The starting design is a 122-residue nanobody that sits against a mostly helical surface of BadR, a transcriptional activatory protein from Pseudovibrio. All structures are computed, and every effect on binding is an estimate that no experiment has tested.

Target sequence: MTSQEVLMDPETTDDKSRVRLWLRLLRASRAIEGELRERLRTTFNVTLPRFDVMAALYREPDGMLMSQLSKYLMVSNGNVTGLIDRLTTDGLVQRTLRDGDRRTSVVLLTEAGRENFEIMAASHRAWVNELLSHFTTKESEVLAETLKVFASDWEGEAR

Starting nanobody: QVQLQESGGGLVQAGGSLRLSCAASGTLYSIFRMGWYRQAPGKERELVAGIWDSGSTNYADSVKGRFTISRDNAKNTVYLQMNSLKPEDTAVYYCAVMDGDGYNPYLWIEYWGQGTQVTVSS

Residues are numbered sequentially along each chain, not by an antibody scheme. In the binder's CDR1, Y29 rests against target K148 and F32 against target Y58 and R59, while R33 hydrogen-bonds to target Y58 and forms a salt bridge with target E118. In CDR2, W52 hydrogen-bonds to the target's Y58 backbone and lies against its P61 and R114, and S56 meets its P61 and D62.

In CDR3, binder M98 touches target Y58, P105 touches target A56, and Y106 covers target D52 and A55. Binder W108 lies across target Y58, R59 and F117, and binder E110 pairs with target R125. Each candidate changes the running best, initially this design, and is compared with it.

## Candidate 1: Y106→R/E110→Y

The binder is changed by Y106→R/E110→Y, and binding is predicted to improve. Binder R106 forms a salt bridge with target D52, which the tyrosine only lay against, and reaches target L48 and H124. Binder Y110 keeps contact with target R125 but gives up the salt bridge. The pose shifts, bringing binder Y103 onto target Y72 and binder P105 onto target A55. This candidate alone cannot apportion the gain, and both changes carry forward.

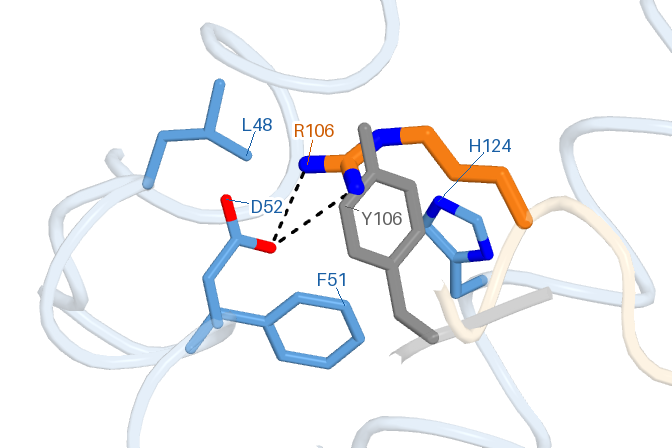
Y106→R near target L48, F51, D52 and H124, with the old binder overlaid on the new pose, the old side chain gray, the new one orange and target residues blue. Here and below, any dashes link polar atoms that lie close in one sampled model; some don't hold up in repeat predictions, and the text doesn't count them.

## Candidate 2: Y103→M

For the Y103→M variant, we expect weaker binding than the running best's. Binder Y103 contacts target A56, R59, E60, M64 and Y72 and hydrogen-bonds to E60. In a shifted pose, methionine keeps most of these neighbors and gains a backbone hydrogen bond to Y72, but loses E60. Its lack of a hydroxyl may account for the decline, and Y103 stays.

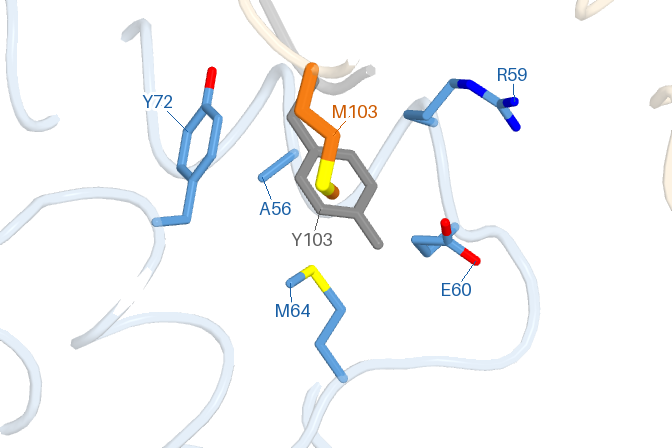
Y103→M with target A56, R59, E60, M64 and Y72.

## Candidate 3: F32→Y

Here F32→Y sharply lowers predicted binding. Binder F32 rests on target R59 in the running best, whereas the variant cannot be placed reliably on the target. Tyrosine adds only a hydroxyl, which may be poorly accommodated, but there are no dependable new contacts to test that idea. F32 is retained.

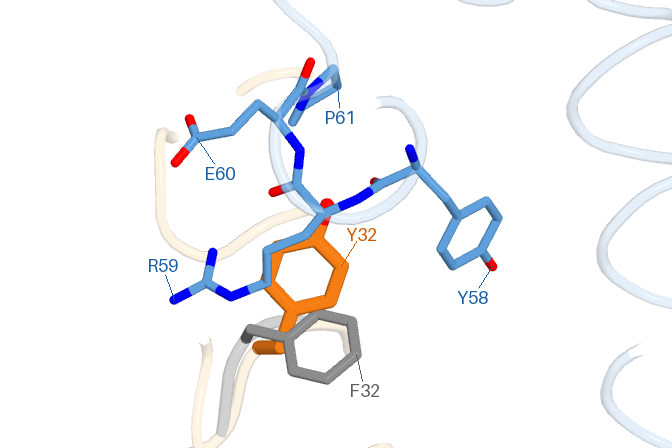
F32→Y overlaid on the earlier pose, beside target Y58, R59, E60 and P61.

## Candidate 4: W52→F/Y59→A

The predicted binding call for W52→F/Y59→A is a large loss. Binder W52 contacts target Y58, P61 and R114 and hydrogen-bonds to the Y58 backbone. The nanobody repositions, and F52 lands on target Q68 and Y72 instead. Binder Y59 only grazes target E111, and alanine makes no lasting contact. Losing the tryptophan's anchorage is a plausible cause, though the two changes are not separated here. Neither is kept.

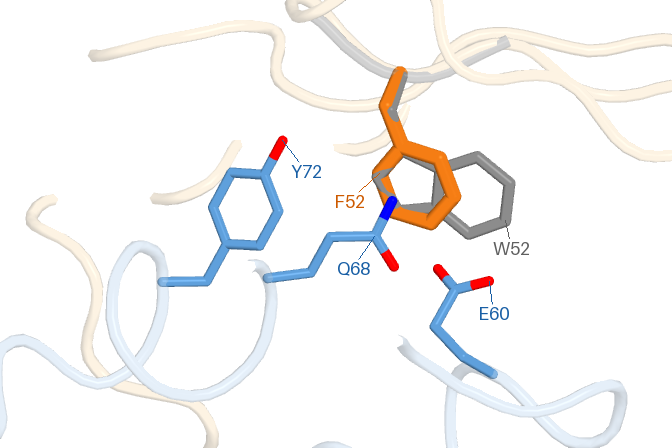
W52→F near target E60, Q68 and Y72, with the old binder overlaid on the new pose.

## Candidate 5: M98→Q

M98→Q is evaluated for its effect on binding, and the prediction is neutral. Binder M98 lies against target Y58, while the more polar glutamine only brushes it after a shift in pose. This hydrophobic contact therefore seems to contribute little. The running best keeps M98.

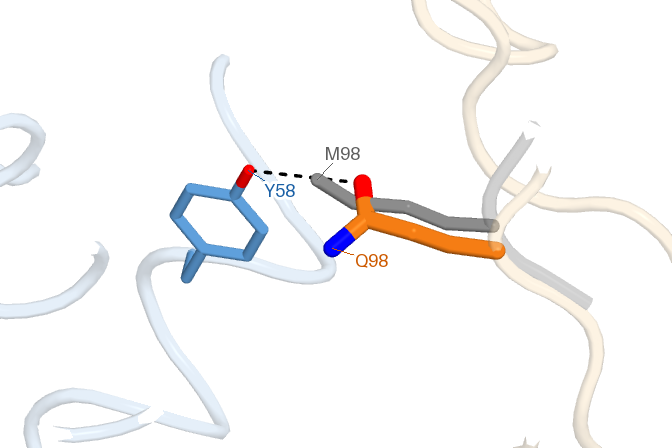
M98→Q beside target Y58.

## Candidate 6: Y110→E

The binder is changed by Y110→E, with no net effect predicted on binding. Glutamate restores the salt bridge to target R125. As the pose adjusts, binder R106 gains a salt bridge to target E33, while binder Y103 leaves target Y72 and binder W108 leaves target R59.

This variant differs from the start only by Y106→R and matches the running best, which points to the arginine as the source of candidate 1's gain. Y110 remains in the running best.

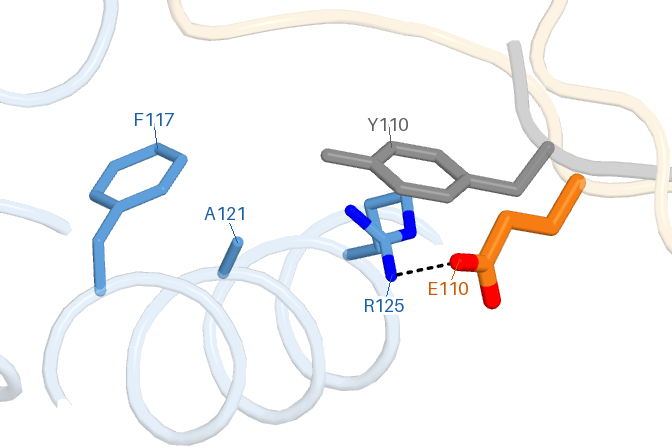
Y110→E with target F117, A121 and R125.

## Candidate 7: W52→R/Y110→F

With W52→R/Y110→F, binding is expected to be far weaker than the running best's. No convincing pose emerges. Arginine replaces the binder's indole with a positive charge near target R114, whereas phenylalanine removes only a hydroxyl from the ring beside target R125. The former seems the likelier cause, but neither is tested alone, and both are discarded.

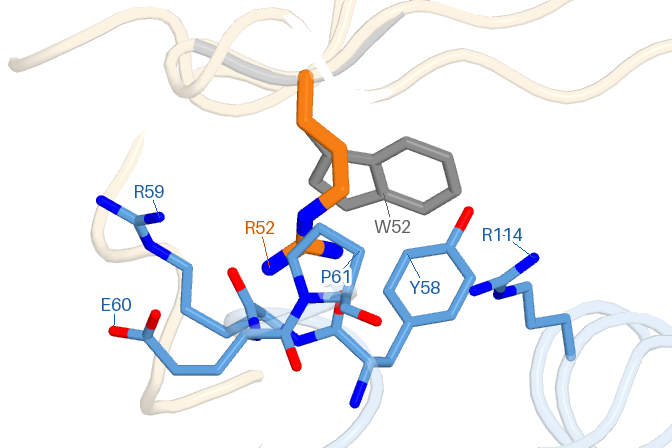
W52→R overlaid on the earlier pose, with target Y58, R59, E60, P61 and R114.

## Candidate 8: F32→W

Here F32→W keeps predicted binding steady. With a shift in pose, binder W32 maintains the contact with target R59 and adds target Y58. Because this larger ring is tolerated, bulk alone cannot explain the result for tyrosine, and the placement of its hydroxyl may matter more. F32 stays.

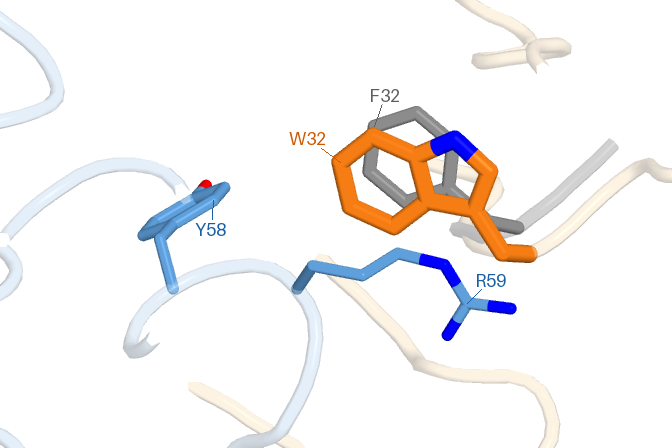
F32→W against target Y58 and R59.

## Candidate 9: S54→Y

The modeled binding call for S54→Y is a large loss. Binder S54 sits at the fringe of the target loop containing P61 and D62, and the variant has no reliable placement. A large ring may crowd this loop where serine fits, although no new contacts are available to confirm it. Serine is kept.

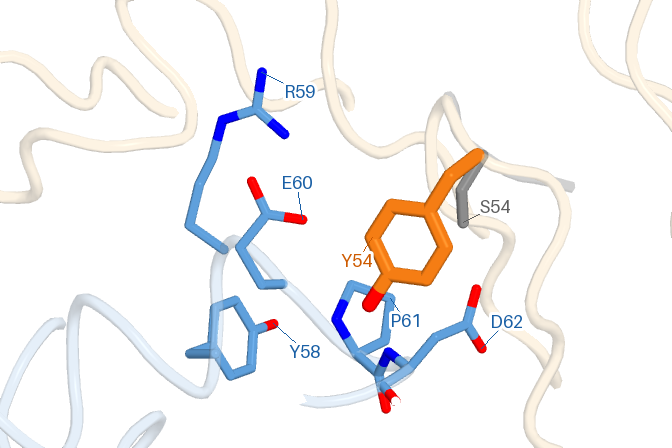
S54→Y overlaid on the earlier pose, near target Y58, R59, E60, P61 and D62.

## Candidate 10: F32→E

F32→E is assessed next, and the binding prediction is strongly unfavorable. Glutamate might in principle pair with target R59, but the variant does not settle into a credible pose. Together with the tyrosine and tryptophan results, this suggests that binder position 32 needs a largely nonpolar ring more than a complementary charge. The change is dropped.

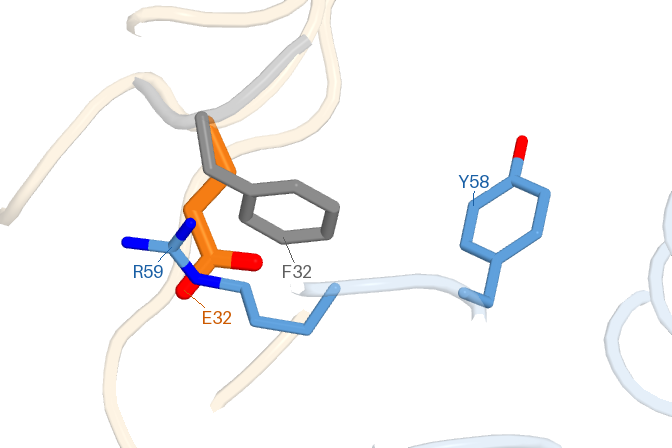
F32→E overlaid on the earlier pose, beside target Y58 and R59.

## Candidate 11: Y110→R

The binder is changed by Y110→R, and predicted binding is essentially unchanged. The pose shifts, and a ring lying on target R125 gives way to a like charge close to it. The contacts do not explain why this costs nothing, though flexible side chains may ease the repulsion. Y110 is retained.

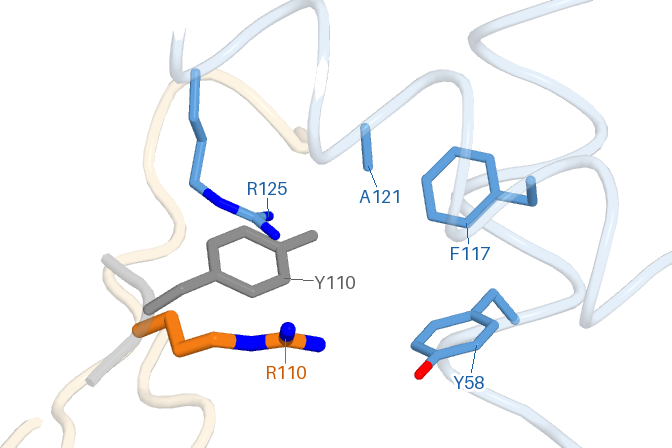
Y110→R with target Y58, F117, A121 and R125.

## Candidate 12: W52→F

For W52→F alone, we expect weaker binding than the running best's. Binder F52 still contacts target Y58 and P61, but it no longer reaches R114 and has no ring NH to donate to the Y58 backbone. Both losses plausibly contribute. The decline is smaller than in candidate 4, suggesting that Y59→A adds to the cost there despite that residue's scant target contact. W52 stays.

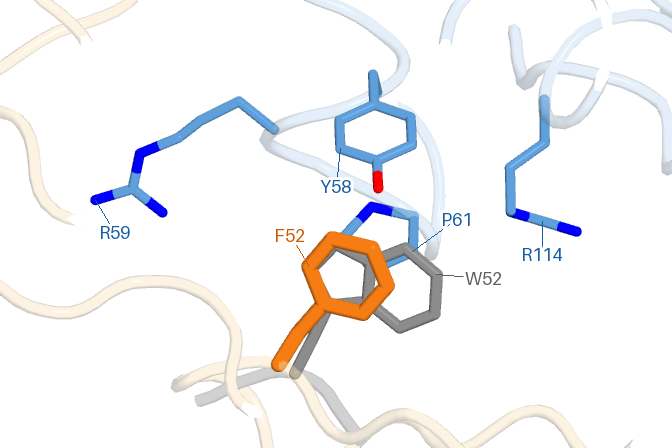
W52→F with target Y58, R59, P61 and R114.

## Candidate 13: W52→F/W108→F

Here W52→F/W108→F greatly lowers predicted binding. The variant has no dependable pose. In the running best, binder W108 spans target A55, Y58, R59 and F117, a surface that a smaller ring may cover poorly. The loss exceeds that of W52→F alone, implicating W108→F at least in this combination. Both tryptophans are kept.

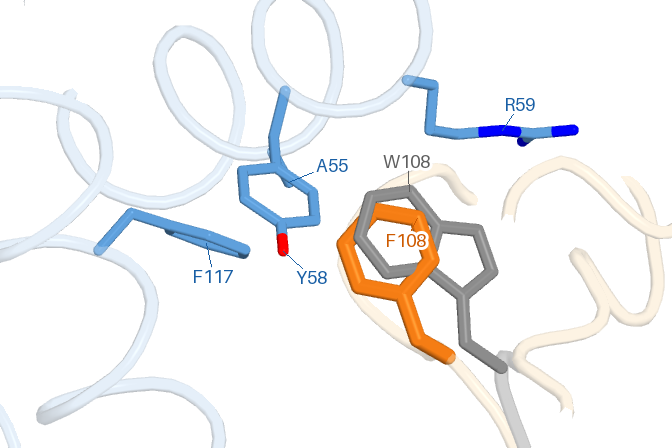
W108→F with target A55, Y58, R59 and F117.

## Candidate 14: Y59→W

The computed binding call for Y59→W is no change. Although the pose shifts, either ring at binder position 59 makes only glancing contact with target E111. The larger side chain apparently finds no further surface to use, and Y59 remains.

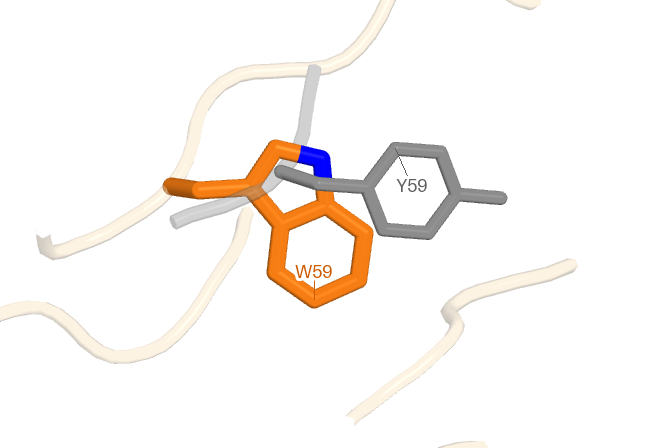
Y59→W, with no target residue close enough to be drawn.

## Candidate 15: P105→L

P105→L is evaluated for its effect on binding, and the prediction is favorable. Binder P105 contacts target F51 and A55, whereas leucine contacts A55, A56, R59 and Y72. Its branched side chain offers more nonpolar reach, and removing proline may let CDR3 settle differently.

In the shifted pose, binder R106 adds a salt bridge to target E33, and binder L107 gains contact with target H124 and a backbone hydrogen bond to target R59. Binder Y103 loses target Y72, and binder W108 loses target R59. L105 joins the running best.

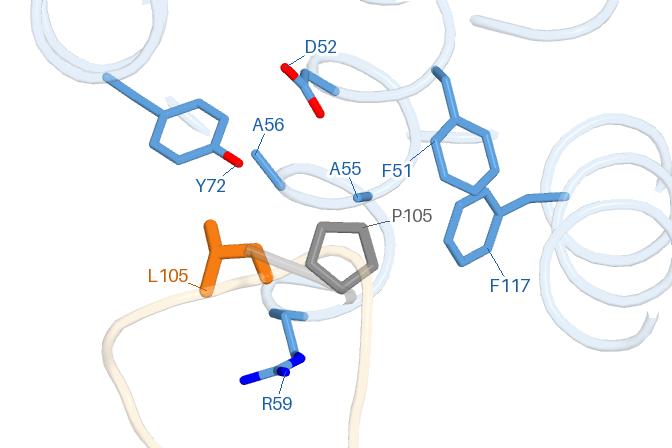
P105→L among target F51, D52, A55, A56, R59, Y72 and F117.

## Candidate 16: S56→Y

The binder is changed by S56→Y, with no net change expected in binding. Tyrosine lies against target P61 and D62 but gives up the serine's hydrogen bond to D62. Binder S54 now bonds to D62 instead, which may compensate. The running best keeps S56.

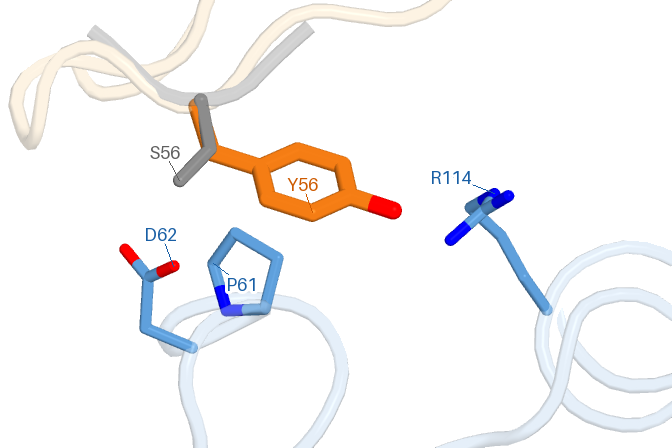
S56→Y with target P61, D62 and R114.

## Candidate 17: Y110→E

For the Y110→E variant, now carrying L105, we expect stronger binding than the running best's. Glutamate keeps contact with target R125 and restores the salt bridge. Meanwhile, binder R33 loses its bonds to target Y58 and E118, and binder W108 loses a backbone hydrogen bond to target R125.

The same change is neutral in candidate 6, so its value appears to depend on the loop arrangement that accompanies L105. The contacts alone do not explain that difference. E110 is carried forward.

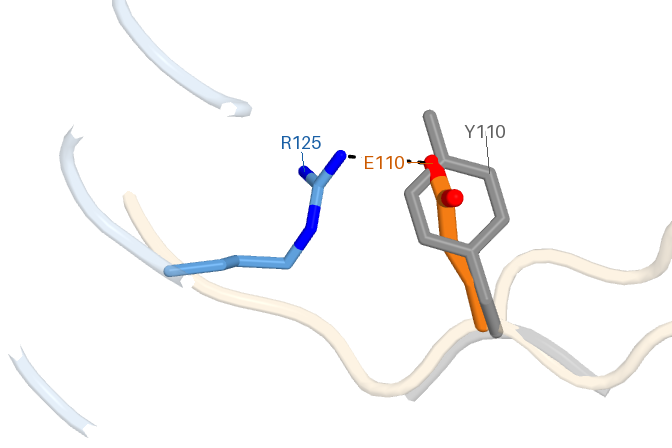
Y110→E beside target R125.

## The resulting design

Candidate 17 is the best design overall, with a confidently modeled interface and much stronger predicted binding than the start. Because position 110 returns to glutamate, its only net changes are P105→L/Y106→R.

Final nanobody: QVQLQESGGGLVQAGGSLRLSCAASGTLYSIFRMGWYRQAPGKERELVAGIWDSGSTNYADSVKGRFTISRDNAKNTVYLQMNSLKPEDTAVYYCAVMDGDGYNLRLWIEYWGQGTQVTVSS

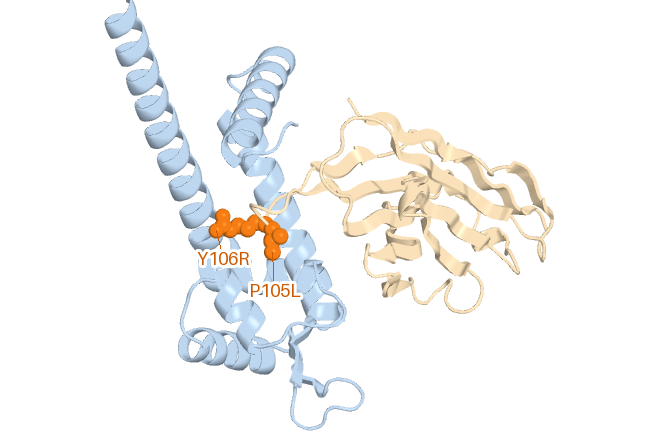
The whole final complex, with the target pale blue, the binder pale orange and the side chains that differ from the start as orange spheres.

## What the target favors

The predictions favor a CDR3 that combines nonpolar coverage with well-placed charges. Leucine at binder position 105 covers target A55, A56, R59 and Y72, and arginine at 106 pairs with target E33 and D52. Binder L107 lies on target H124, R125 and V128, while W108 spans target Y58, F117, A121 and R125. Glutamate at binder position 110 is preferred opposite target R125 once L105 is present.

Outside CDR3, the models favor tryptophan at binder position 52, which supplies both a broad ring and a hydrogen bond to the target's Y58 backbone. Binder position 32 suits phenylalanine or tryptophan against target Y58 and R59. Binder Y29 and S56 complete the interface, although S56→Y, like M98→Q and Y59→W, is predicted to make little difference.

The predictions argue against tyrosine or glutamate at binder position 32, phenylalanine at 52, tyrosine at 54 and methionine at 103. W52→R, Y59→A and W108→F also warrant caution, though each appears only alongside another change.